Antibody variants against ribosomal protein uL23

Our target was uL23, a protein of the large ribosomal subunit. The site we looked at brought together a strand near its N-terminus, parts of two helices, nearby loops and the C-terminal tail.

The target sequence: MSWDVIKHPHVTEKAMNDMDFQNKLQFAVDDRASKGEVADAVEEQYDVTVEQVNTQNTMDGEKKAVVRLSEDDDAQEVASRIGVF

The starting binder, an antibody Fv: VH: QVQLVQSGAEVKKPGSSVKVSCKASGYDFTKYLTSWVRQAPGQGLEYLGIIYPRFDATNYNEKFKGRVTITADKSTSTAYMELSSLRSEDTAVYYCARWDPSKKNDDDDFDVWGQGTMVTVSS VL: DVVMTQSPLSLPVTLGQPASISCRSSQSLKYRSGTSLLYWFQQRPGQSPRRLIYKASNRDSGVPDRFSGSGSGTDFTLKISRVEAEDVGVYYCMQLFQAPRTFGQGTKLEIK

Structure prediction before any mutation:
Amino acid sequence: MSWDVIKHPHVTEKAMNDMDFQNKLQFAVDDRASKGEVADAVEEQYDVTVEQVNTQNTMDGEKKAVVRLSEDDDAQEVASRIGVF
Amino acid sequence: QVQLVQSGAEVKKPGSSVKVSCKASGYDFTKYLTSWVRQAPGQGLEYLGIIYPRFDATNYNEKFKGRVTITADKSTSTAYMELSSLRSEDTAVYYCARWDPSKKNDDDDFDVWGQGTMVTVSS
Amino acid sequence: DVVMTQSPLSLPVTLGQPASISCRSSQSLKYRSGTSLLYWFQQRPGQSPRRLIYKASNRDSGVPDRFSGSGSGTDFTLKISRVEAEDVGVYYCMQLFQAPRTFGQGTKLEIK
Repeated sequence: MSWDVIKHPHVTEKAMNDMDFQNKLQFAVDDRASKGEVADAVEEQYDVTVEQVNTQNTMDGEKKAVVRLSEDDDAQEVASRIGVF
Repeated sequence: QVQLVQSGAEVKKPGSSVKVSCKASGYDFTKYLTSWVRQAPGQGLEYLGIIYPRFDATNYNEKFKGRVTITADKSTSTAYMELSSLRSEDTAVYYCARWDPSKKNDDDDFDVWGQGTMVTVSS
Repeated sequence: DVVMTQSPLSLPVTLGQPASISCRSSQSLKYRSGTSLLYWFQQRPGQSPRRLIYKASNRDSGVPDRFSGSGSGTDFTLKISRVEAEDVGVYYCMQLFQAPRTFGQGTKLEIK
């Protein structure tokens, strides 16, 4: 049993714009998570293909991941399944 | 077996609050959303909100903003819905229901509903 | 809010005959991927609702094949090819496209 890579989605205005216009989802992730581990977790949990992951550490001490989905996937559809956007 | 079991019927006075519980068993409670829906007598279904315990995150129908609070206790696999400032039009059967967020085109999991909790608001 | 409009609201059907229920949304429920987030539920008398159809046309597990869903965008249909006595109840469509999730008014199916 591994630790949970994905902690929660971000629902800020920027995150919503990324979702609506860039096919991206933003998550808070475990500090220890690599880009590859984030991609694998998102693909497994939400049945999508991930094209790119960018991460950054925030001033809060959180690690933020910006996950771009493939052309065959729709970030808005995934967000609707998650239900908290 | 997968099931949701709700707390028993309640009779409340206007202006009070009610808290309905929904205990999940037979699955990983944190992996699924738990939603709340109500149905007034002789009426259709109305969505109240959801919780995703994995993320400790909620989303509410704006119609009930400020009056509804949805919480979860992961240690007991139980979701709660609290409705405050009750009015007679809040008389309804309240349902919890499970939703699987993990599949795009598959139904390996089925839609699961609690048995319903009748809440009667009368003076 | 996305408004879901069902018709008819009351549907008396002769046993063994087909039934058709319409659901129309106030805006498209279709994502770029082609998926329409429209769901059908059945509520038998005295019971909790149960999902029949997910994503417009996919039958849920254990749902008889006499039930079928069709449609895309704004216009959706639930069909029962041959109504049986156990099909009595109220049928609801629901959209998951835009928060809050909203239901149609319901269609009460009865055997005449």

Numbering runs sequentially along each chain, and residues without a heavy-chain or light-chain label belong to the target. Every structure and outcome here came from a structural model, so take them as plausible predictions that no experiment has checked. Each step was compared with the current lead, initially the starting binder.

Step 1. We began with heavy-chain F55->Y in CDR-H2, where the phenylalanine lay against target I6, K7, H8 and P9. As for this swap, the binder was predicted to hold the target far more loosely. No reliable placement emerged, but the added hydroxyl may have lacked room or a polar partner. Phenylalanine stayed.

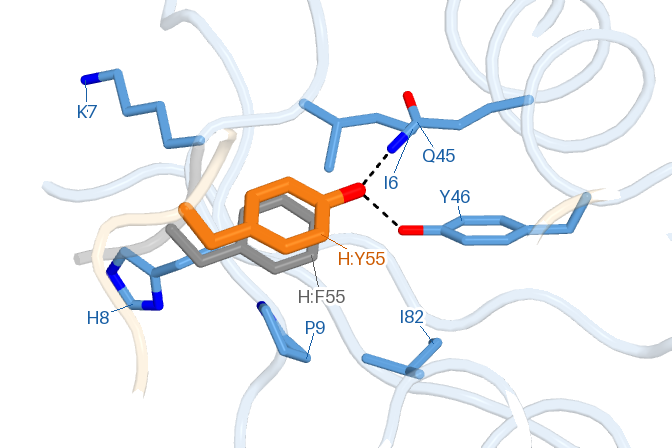
Heavy-chain F55->Y, with the old side chain gray, the new one orange, and target residues including I6, K7, H8 and P9 blue. The close-ups each come from a single predicted structure, whose polar contacts are dashed; only those that persist from model to model count as bonds in the text.

Step 2. Next came heavy-chain R54->K + A57->V, both in CDR-H2. The arginine formed a salt bridge with target D4 and a hydrogen bond to Q45, while the alanine touched V84. The bottom line was predicted binding about unaffected. Lysine only grazed D4 and Q45, valine met P9, and heavy-chain P101 gained contact with target I82. Losses and gains may have cancelled, and neither swap was kept.

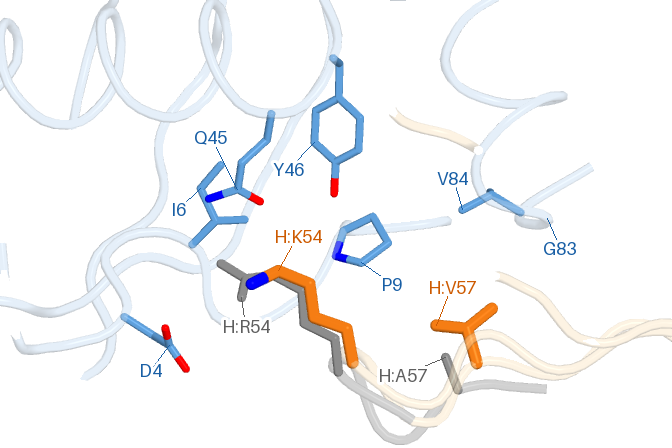
Heavy-chain R54->K + A57->V near target D4, P9, Q45 and V84.

Step 3. Heavy-chain Y52->R replaced a CDR-H2 tyrosine that hydrogen-bonded to target Y46 and rested on I82. When modeled, it appeared to impair binding severely. The resulting pose was uncertain, though a flexible, charged side chain was plausibly a poor substitute for a ring beside nonpolar I82. The current lead stood.

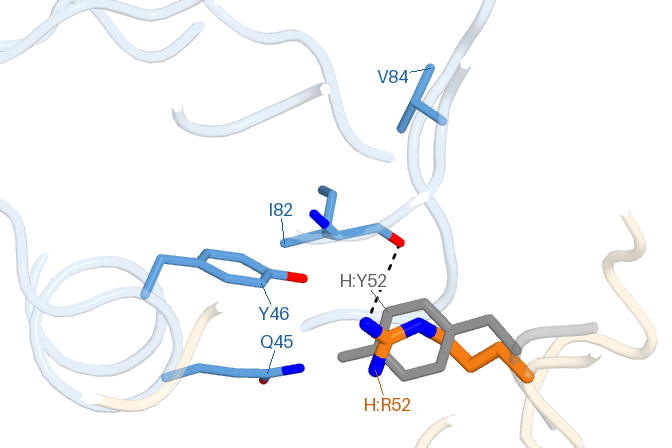
Heavy-chain Y52->R near target Y46, I82 and V84.

Step 4. Heavy-chain L33->P + light-chain L37->W changed the first CDR of each chain. The heavy-chain leucine sat against target I82, and the light-chain leucine just brushed S80. For this pair, the prediction was much looser binding, with no dependable pose. Proline could have distorted its loop, or tryptophan could have crowded the target helix. Both were dropped.

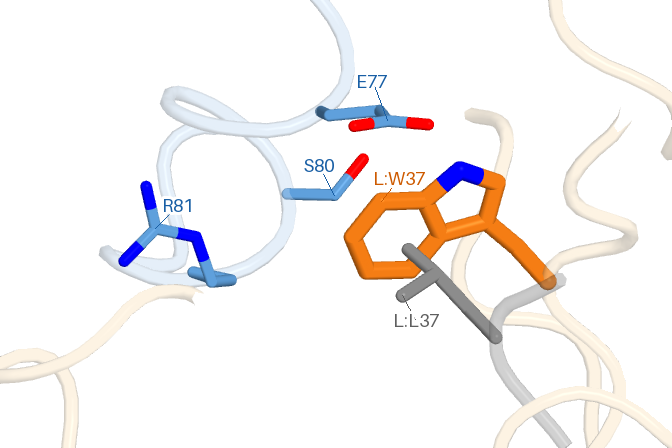
Light-chain L37->W near target E77, S80 and R81.

Step 5. Light-chain A99->N altered a CDR-L3 alanine that scarcely reached target F85. The computed verdict was essentially unchanged binding. Asparagine hydrogen-bonded to the backbone of G83, but that bond perhaps only repaid the cost of pulling polar groups away from water. Alanine remained.

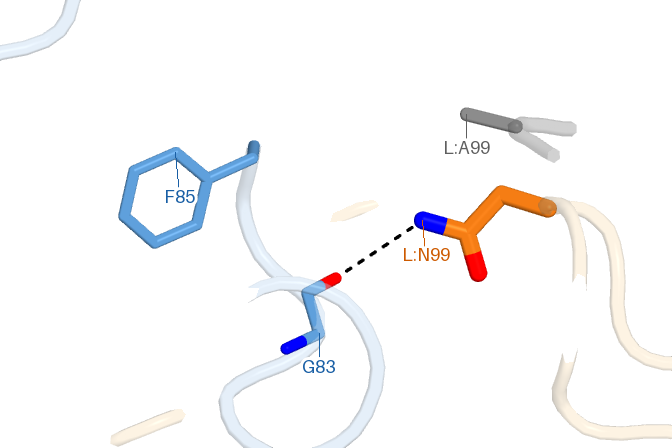
Light-chain A99->N near target G83 and F85.

Step 6. Then came heavy-chain S102->Y + light-chain Y31->V. The CDR-H3 serine lightly touched target Q45, Y46, D47 and R81, while the CDR-L1 tyrosine lay across D74, Q76, E77 and S80. Modeled together, the swaps appeared to weaken binding greatly, and the pair was set aside. With bulk added in one place, removed in another, and no trustworthy pose, this step alone could not assign blame.

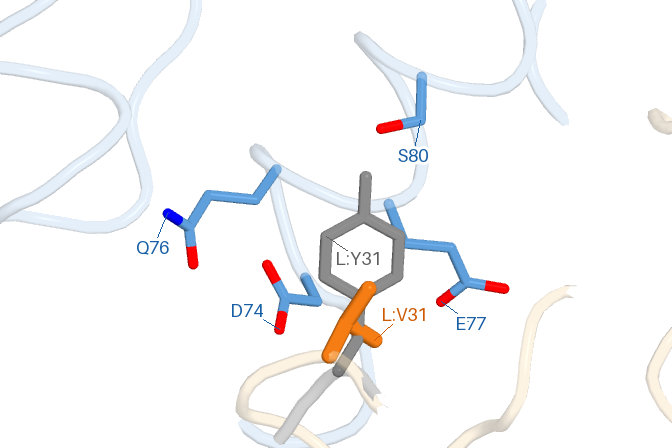
Light-chain Y31->V near target D74, Q76, E77 and S80.

Step 7. Heavy-chain S102->F changed that same serine by itself, at its glancing contact with target Q45, Y46, D47 and R81. With this swap, the binder was expected to bind more loosely. The model could not settle on a placement, and one reading was that the ring fitted poorly where a small polar group had been. Serine stayed.

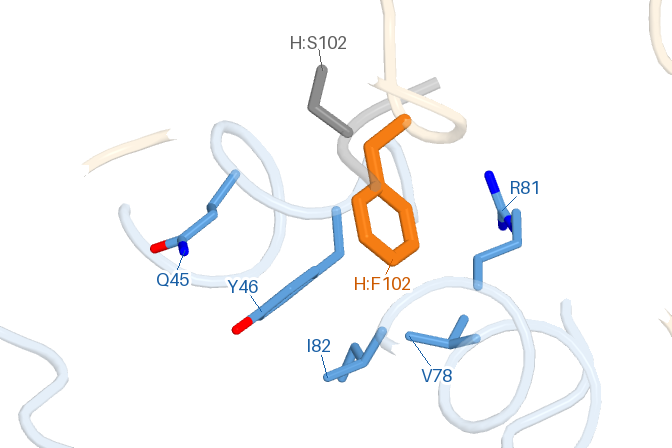
Heavy-chain S102->F near target Y46, V78, R81 and I82.

Step 8. Heavy-chain N59->M + light-chain R32->W replaced two polar residues. The CDR-H2 asparagine touched target V84 and hydrogen-bonded to the backbone of F85, while the CDR-L1 arginine bonded to D74 through its own backbone. The upshot was far poorer predicted binding, without a credible pose. Methionine could not reproduce the amide's hydrogen bond, and tryptophan removed a positive charge beside an acidic loop. Either might have mattered, and neither was retained.

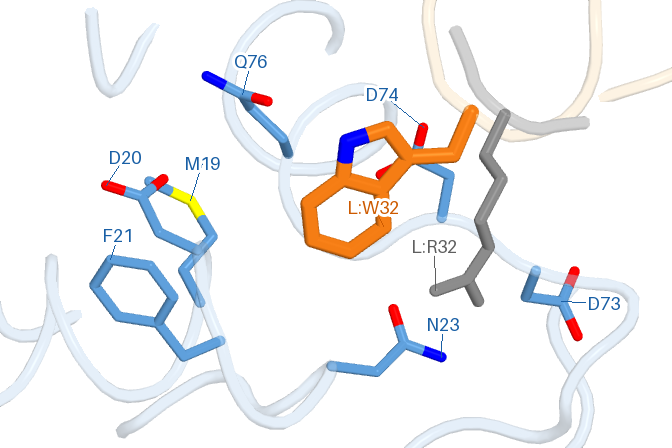
Light-chain R32->W near target N23, D73, D74 and Q76.

Step 9. Light-chain L96->I changed a CDR-L3 leucine whose backbone hydrogen-bonded to target S80. In the model, it appeared to enhance binding, and this variant became the current lead. Isoleucine itself hardly touched S80, but light-chain R101 gained a hydrogen bond to that serine's backbone. The benefit may therefore have been indirect, with branching closer to the main chain adjusting how the loop sat.

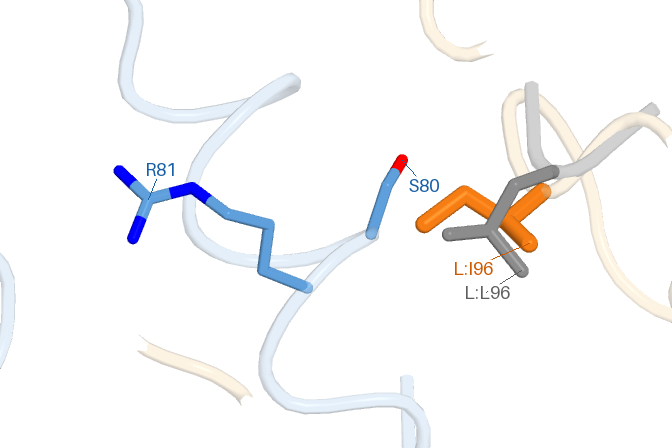
Light-chain L96->I near target S80 and R81.

Step 10. Heavy-chain S102->W returned to the CDR-H3 serine, which now skimmed target Q45 and R81. Regarding this swap, the forecast was much looser binding, so it was discarded. Yet tryptophan lay against Y46, light-chain S33 gained a hydrogen bond to target E77, and light-chain I96 met target R81. Those gains did not explain the result, though accommodating the large ring may have strained the interface.

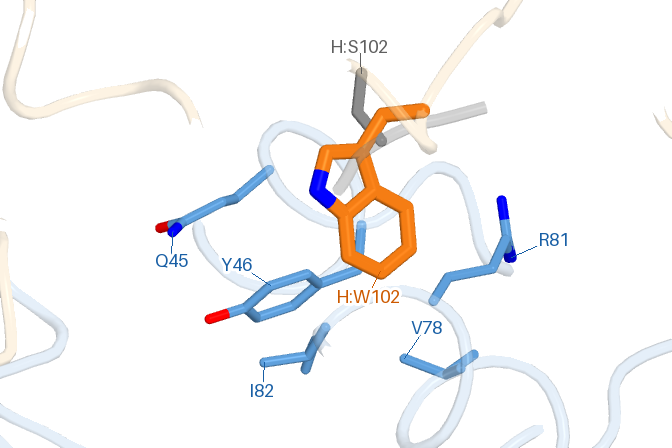
Heavy-chain S102->W near target Q45, Y46 and R81.

Step 11. Light-chain R101->S shortened the CDR-L3 residue that hydrogen-bonded to the backbone of target S80. The bottom line was far poorer computed binding. No pose was convincing, but serine was probably too short to reach the end of the target helix, where exposed carbonyls can welcome an arginine. The current lead was unchanged.

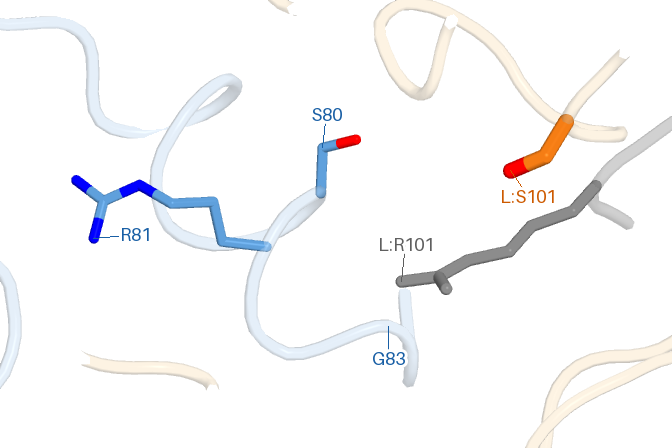
Light-chain R101->S near target S80, R81 and G83.

Step 12. Heavy-chain Y52->D + S102->F changed the tyrosine contacting target Y46 and I82, along with the serine skimming Q45 and R81. The modeled pair appeared to impair binding and was not kept. Aspartate only brushed V84, whereas phenylalanine nestled among Y46, V78, R81 and I82. Other contacts formed with target R81 and F85, but heavy-chain L33 lost target I82 and heavy-chain F55 lost target I6. The new contacts apparently failed to compensate for the displaced ones.

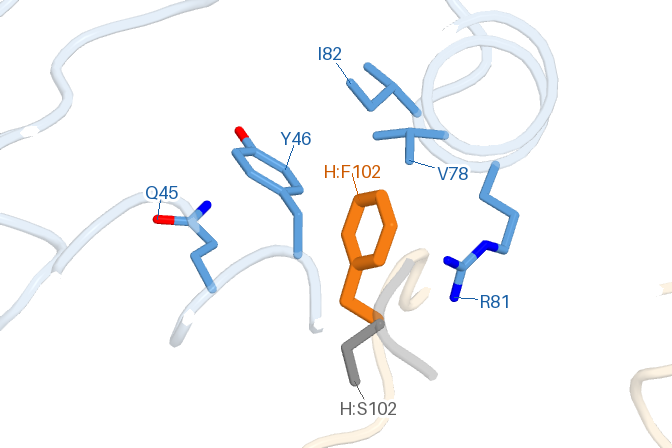
Heavy-chain S102->F near target Y46, V78, R81 and I82.

Step 13. Light-chain R32->N replaced a CDR-L1 arginine that by now hydrogen-bonded to target N23 and the backbones of E71 and D73, while its own backbone bonded to D74. Here the binder was predicted to hold on more loosely. Asparagine preserved only the D74 bond. Elsewhere some packing was gained, but heavy-chain R54 lost its bond to the backbone of target I6. Arginine's reach and charge likely suited the acidic loop better, and it stayed.

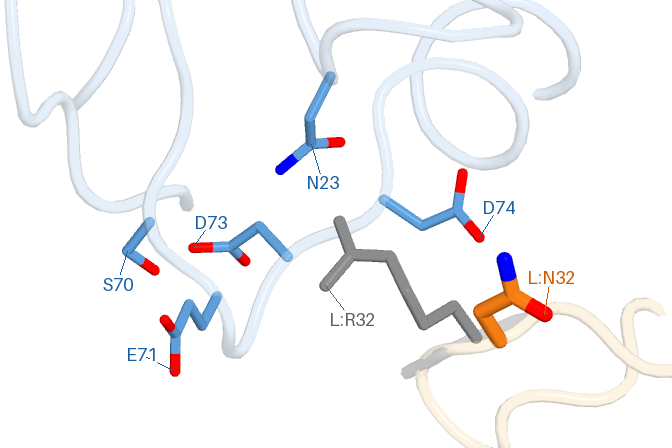
Light-chain R32->N near target N23, E71, D73 and D74.

Step 14. Heavy-chain R54->Y + light-chain I96->D changed an arginine hydrogen-bonded to target Q45 and the backbone of I6, and an isoleucine in faint contact with S80. The net prediction was much poorer binding, and the pair was rejected. No reliable structure separated the two effects. Losing the arginine's bonds or placing an acid within CDR-L3 could each have been costly.

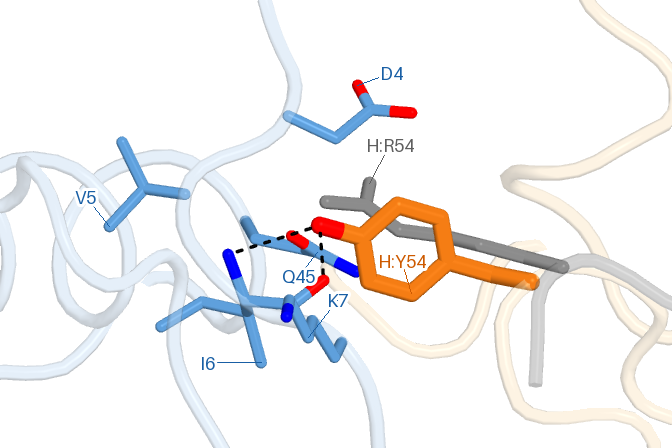
Heavy-chain R54->Y near target D4, I6 and Q45.

Step 15. Light-chain Y31->V was now made alone. The tyrosine rested on target D74, Q76 and E77 and hydrogen-bonded to S80. As modeled, the swap appeared to strengthen binding, and it joined the current lead. Valine still touched D74 and Q76. The backbone of light-chain R32 gained a bond to target Q76, and light-chain S33 gained packing and a backbone bond with target D74, although heavy-chain R54 and light-chain F97 each lost a hydrogen bond. A smaller side chain may have let CDR-L1 settle closer. This also cast suspicion on heavy-chain S102->Y in step 6, albeit on a different lead.

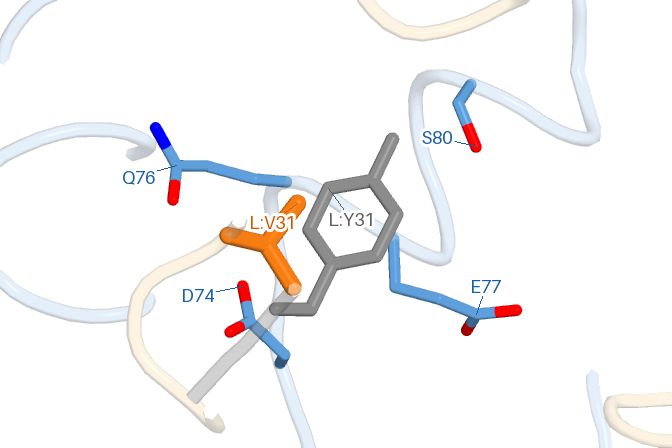
Light-chain Y31->V near target D74, Q76, E77 and S80.

Step 16. Light-chain K55->N + R101->Q removed two positive charges. The CDR-L2 lysine formed a salt bridge with target E77 while lying near the like-charged R81, and the arginine bonded to the backbone of S80. For these swaps, far looser binding was predicted. Asparagine scarcely reached E77, glutamine made no lasting contact, and heavy-chain contacts with target Q45, V84 and D73 were lost. Any relief from repulsion was apparently outweighed, so both charges stayed.

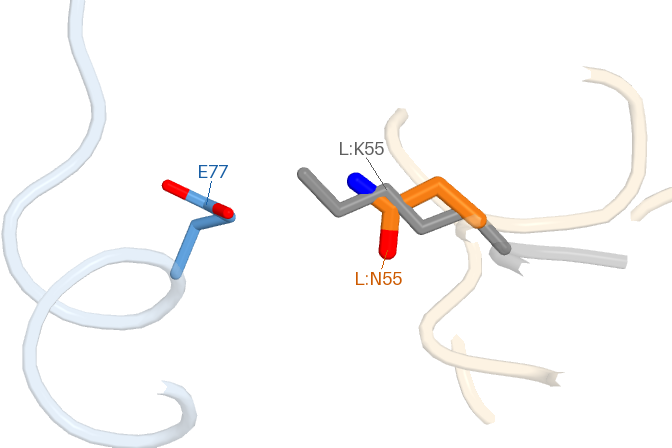
Light-chain K55->N near target E77.

Step 17. Light-chain L37->P + R101->Y changed the CDR-L1 leucine, now against target E77, and the same arginine bonded to S80. The computed result was much poorer binding, with the placement unresolved. Proline may have disturbed the backbone, and a rigid tyrosine may have been unable to mimic arginine's bond. Neither went forward.

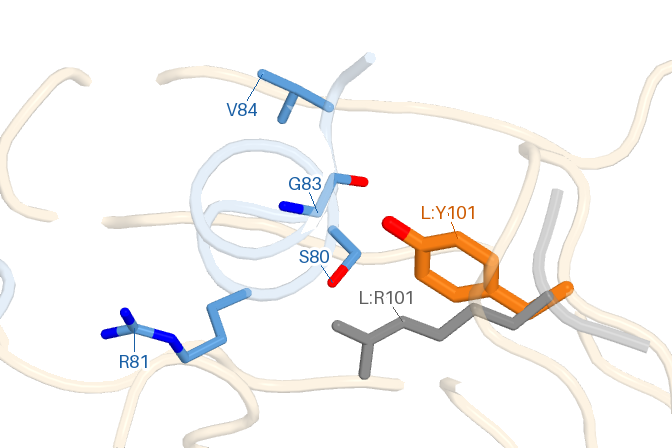
Light-chain R101->Y, laid onto the earlier design's pose, near target S80, R81, G83 and V84.

Step 18. Heavy-chain R54->Y + light-chain S33->T changed the arginine hydrogen-bonded to target Q45 and the CDR-L1 serine that touched and hydrogen-bonded to D74. This modeled combination appeared to enhance binding, and both swaps entered the current lead. Tyrosine lay against Q45 and bonded to it and to the backbone of I6, while threonine met D73. Heavy-chain F55 reached target I82. Light-chain R32 traded contacts with target N23 and Q76 for a D74 salt bridge and a bond to the E71 backbone, and light-chain A99 lost a backbone bond with target F85. Either swap could have supplied the gain, but tyrosine's acceptance here suggested that light-chain I96->D had been the trouble in step 14.

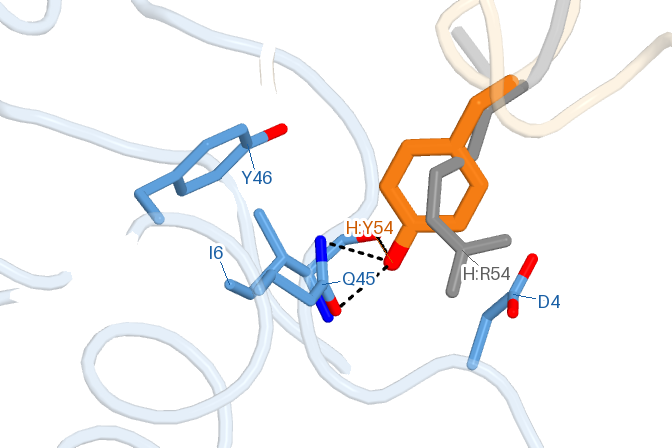
Heavy-chain R54->Y near target D4, I6, Q45 and Y46.

That lead was the best design overall, carrying heavy-chain R54->Y and light-chain Y31->V + S33->T + L96->I. It was predicted to bind far better than the start, with a confidently modeled interface.

The final sequence: VH: QVQLVQSGAEVKKPGSSVKVSCKASGYDFTKYLTSWVRQAPGQGLEYLGIIYPYFDATNYNEKFKGRVTITADKSTSTAYMELSSLRSEDTAVYYCARWDPSKKNDDDDFDVWGQGTMVTVSS VL: DVVMTQSPLSLPVTLGQPASISCRSSQSLKVRTGTSLLYWFQQRPGQSPRRLIYKASNRDSGVPDRFSGSGSGTDFTLKISRVEAEDVGVYYCMQIFQAPRTFGQGTKLEIK

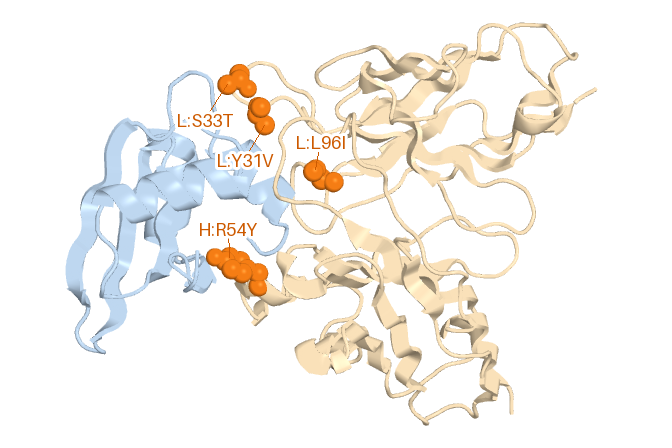
The whole final complex, with the target pale blue, the binder pale orange, and side chains that differ from the start as orange spheres.

So what did this target want? On the heavy chain, the predictions favored nonpolar and aromatic side chains over target I6 to P9 and I82, supplied by heavy-chain L33, Y52 and F55. Even an added hydroxyl at heavy-chain 55 was strongly disfavored. Heavy-chain 54 suited a residue able to hydrogen-bond to target Q45, with tyrosine favored in the company of light-chain T33.

Around the acidic loop and the following helix, the predictions favored long, positive side chains: light-chain R32 at target E71 to D74, and light-chain R101 at the backbone of target S80. Salt bridges from light-chain K55 to target E77 and heavy-chain K104 to target D73 completed the pattern, though neither was tested alone. Compact, branched residues were preferred at light-chain 31 and 96, probably because they helped their neighbors engage.

The predictions argued against aromatic bulk at heavy-chain 102, charge at heavy-chain 52, and shortening either of those light-chain arginines. Prolines in place of the interface leucines and an acid at light-chain 96 were also suspect, although that evidence came only from paired swaps.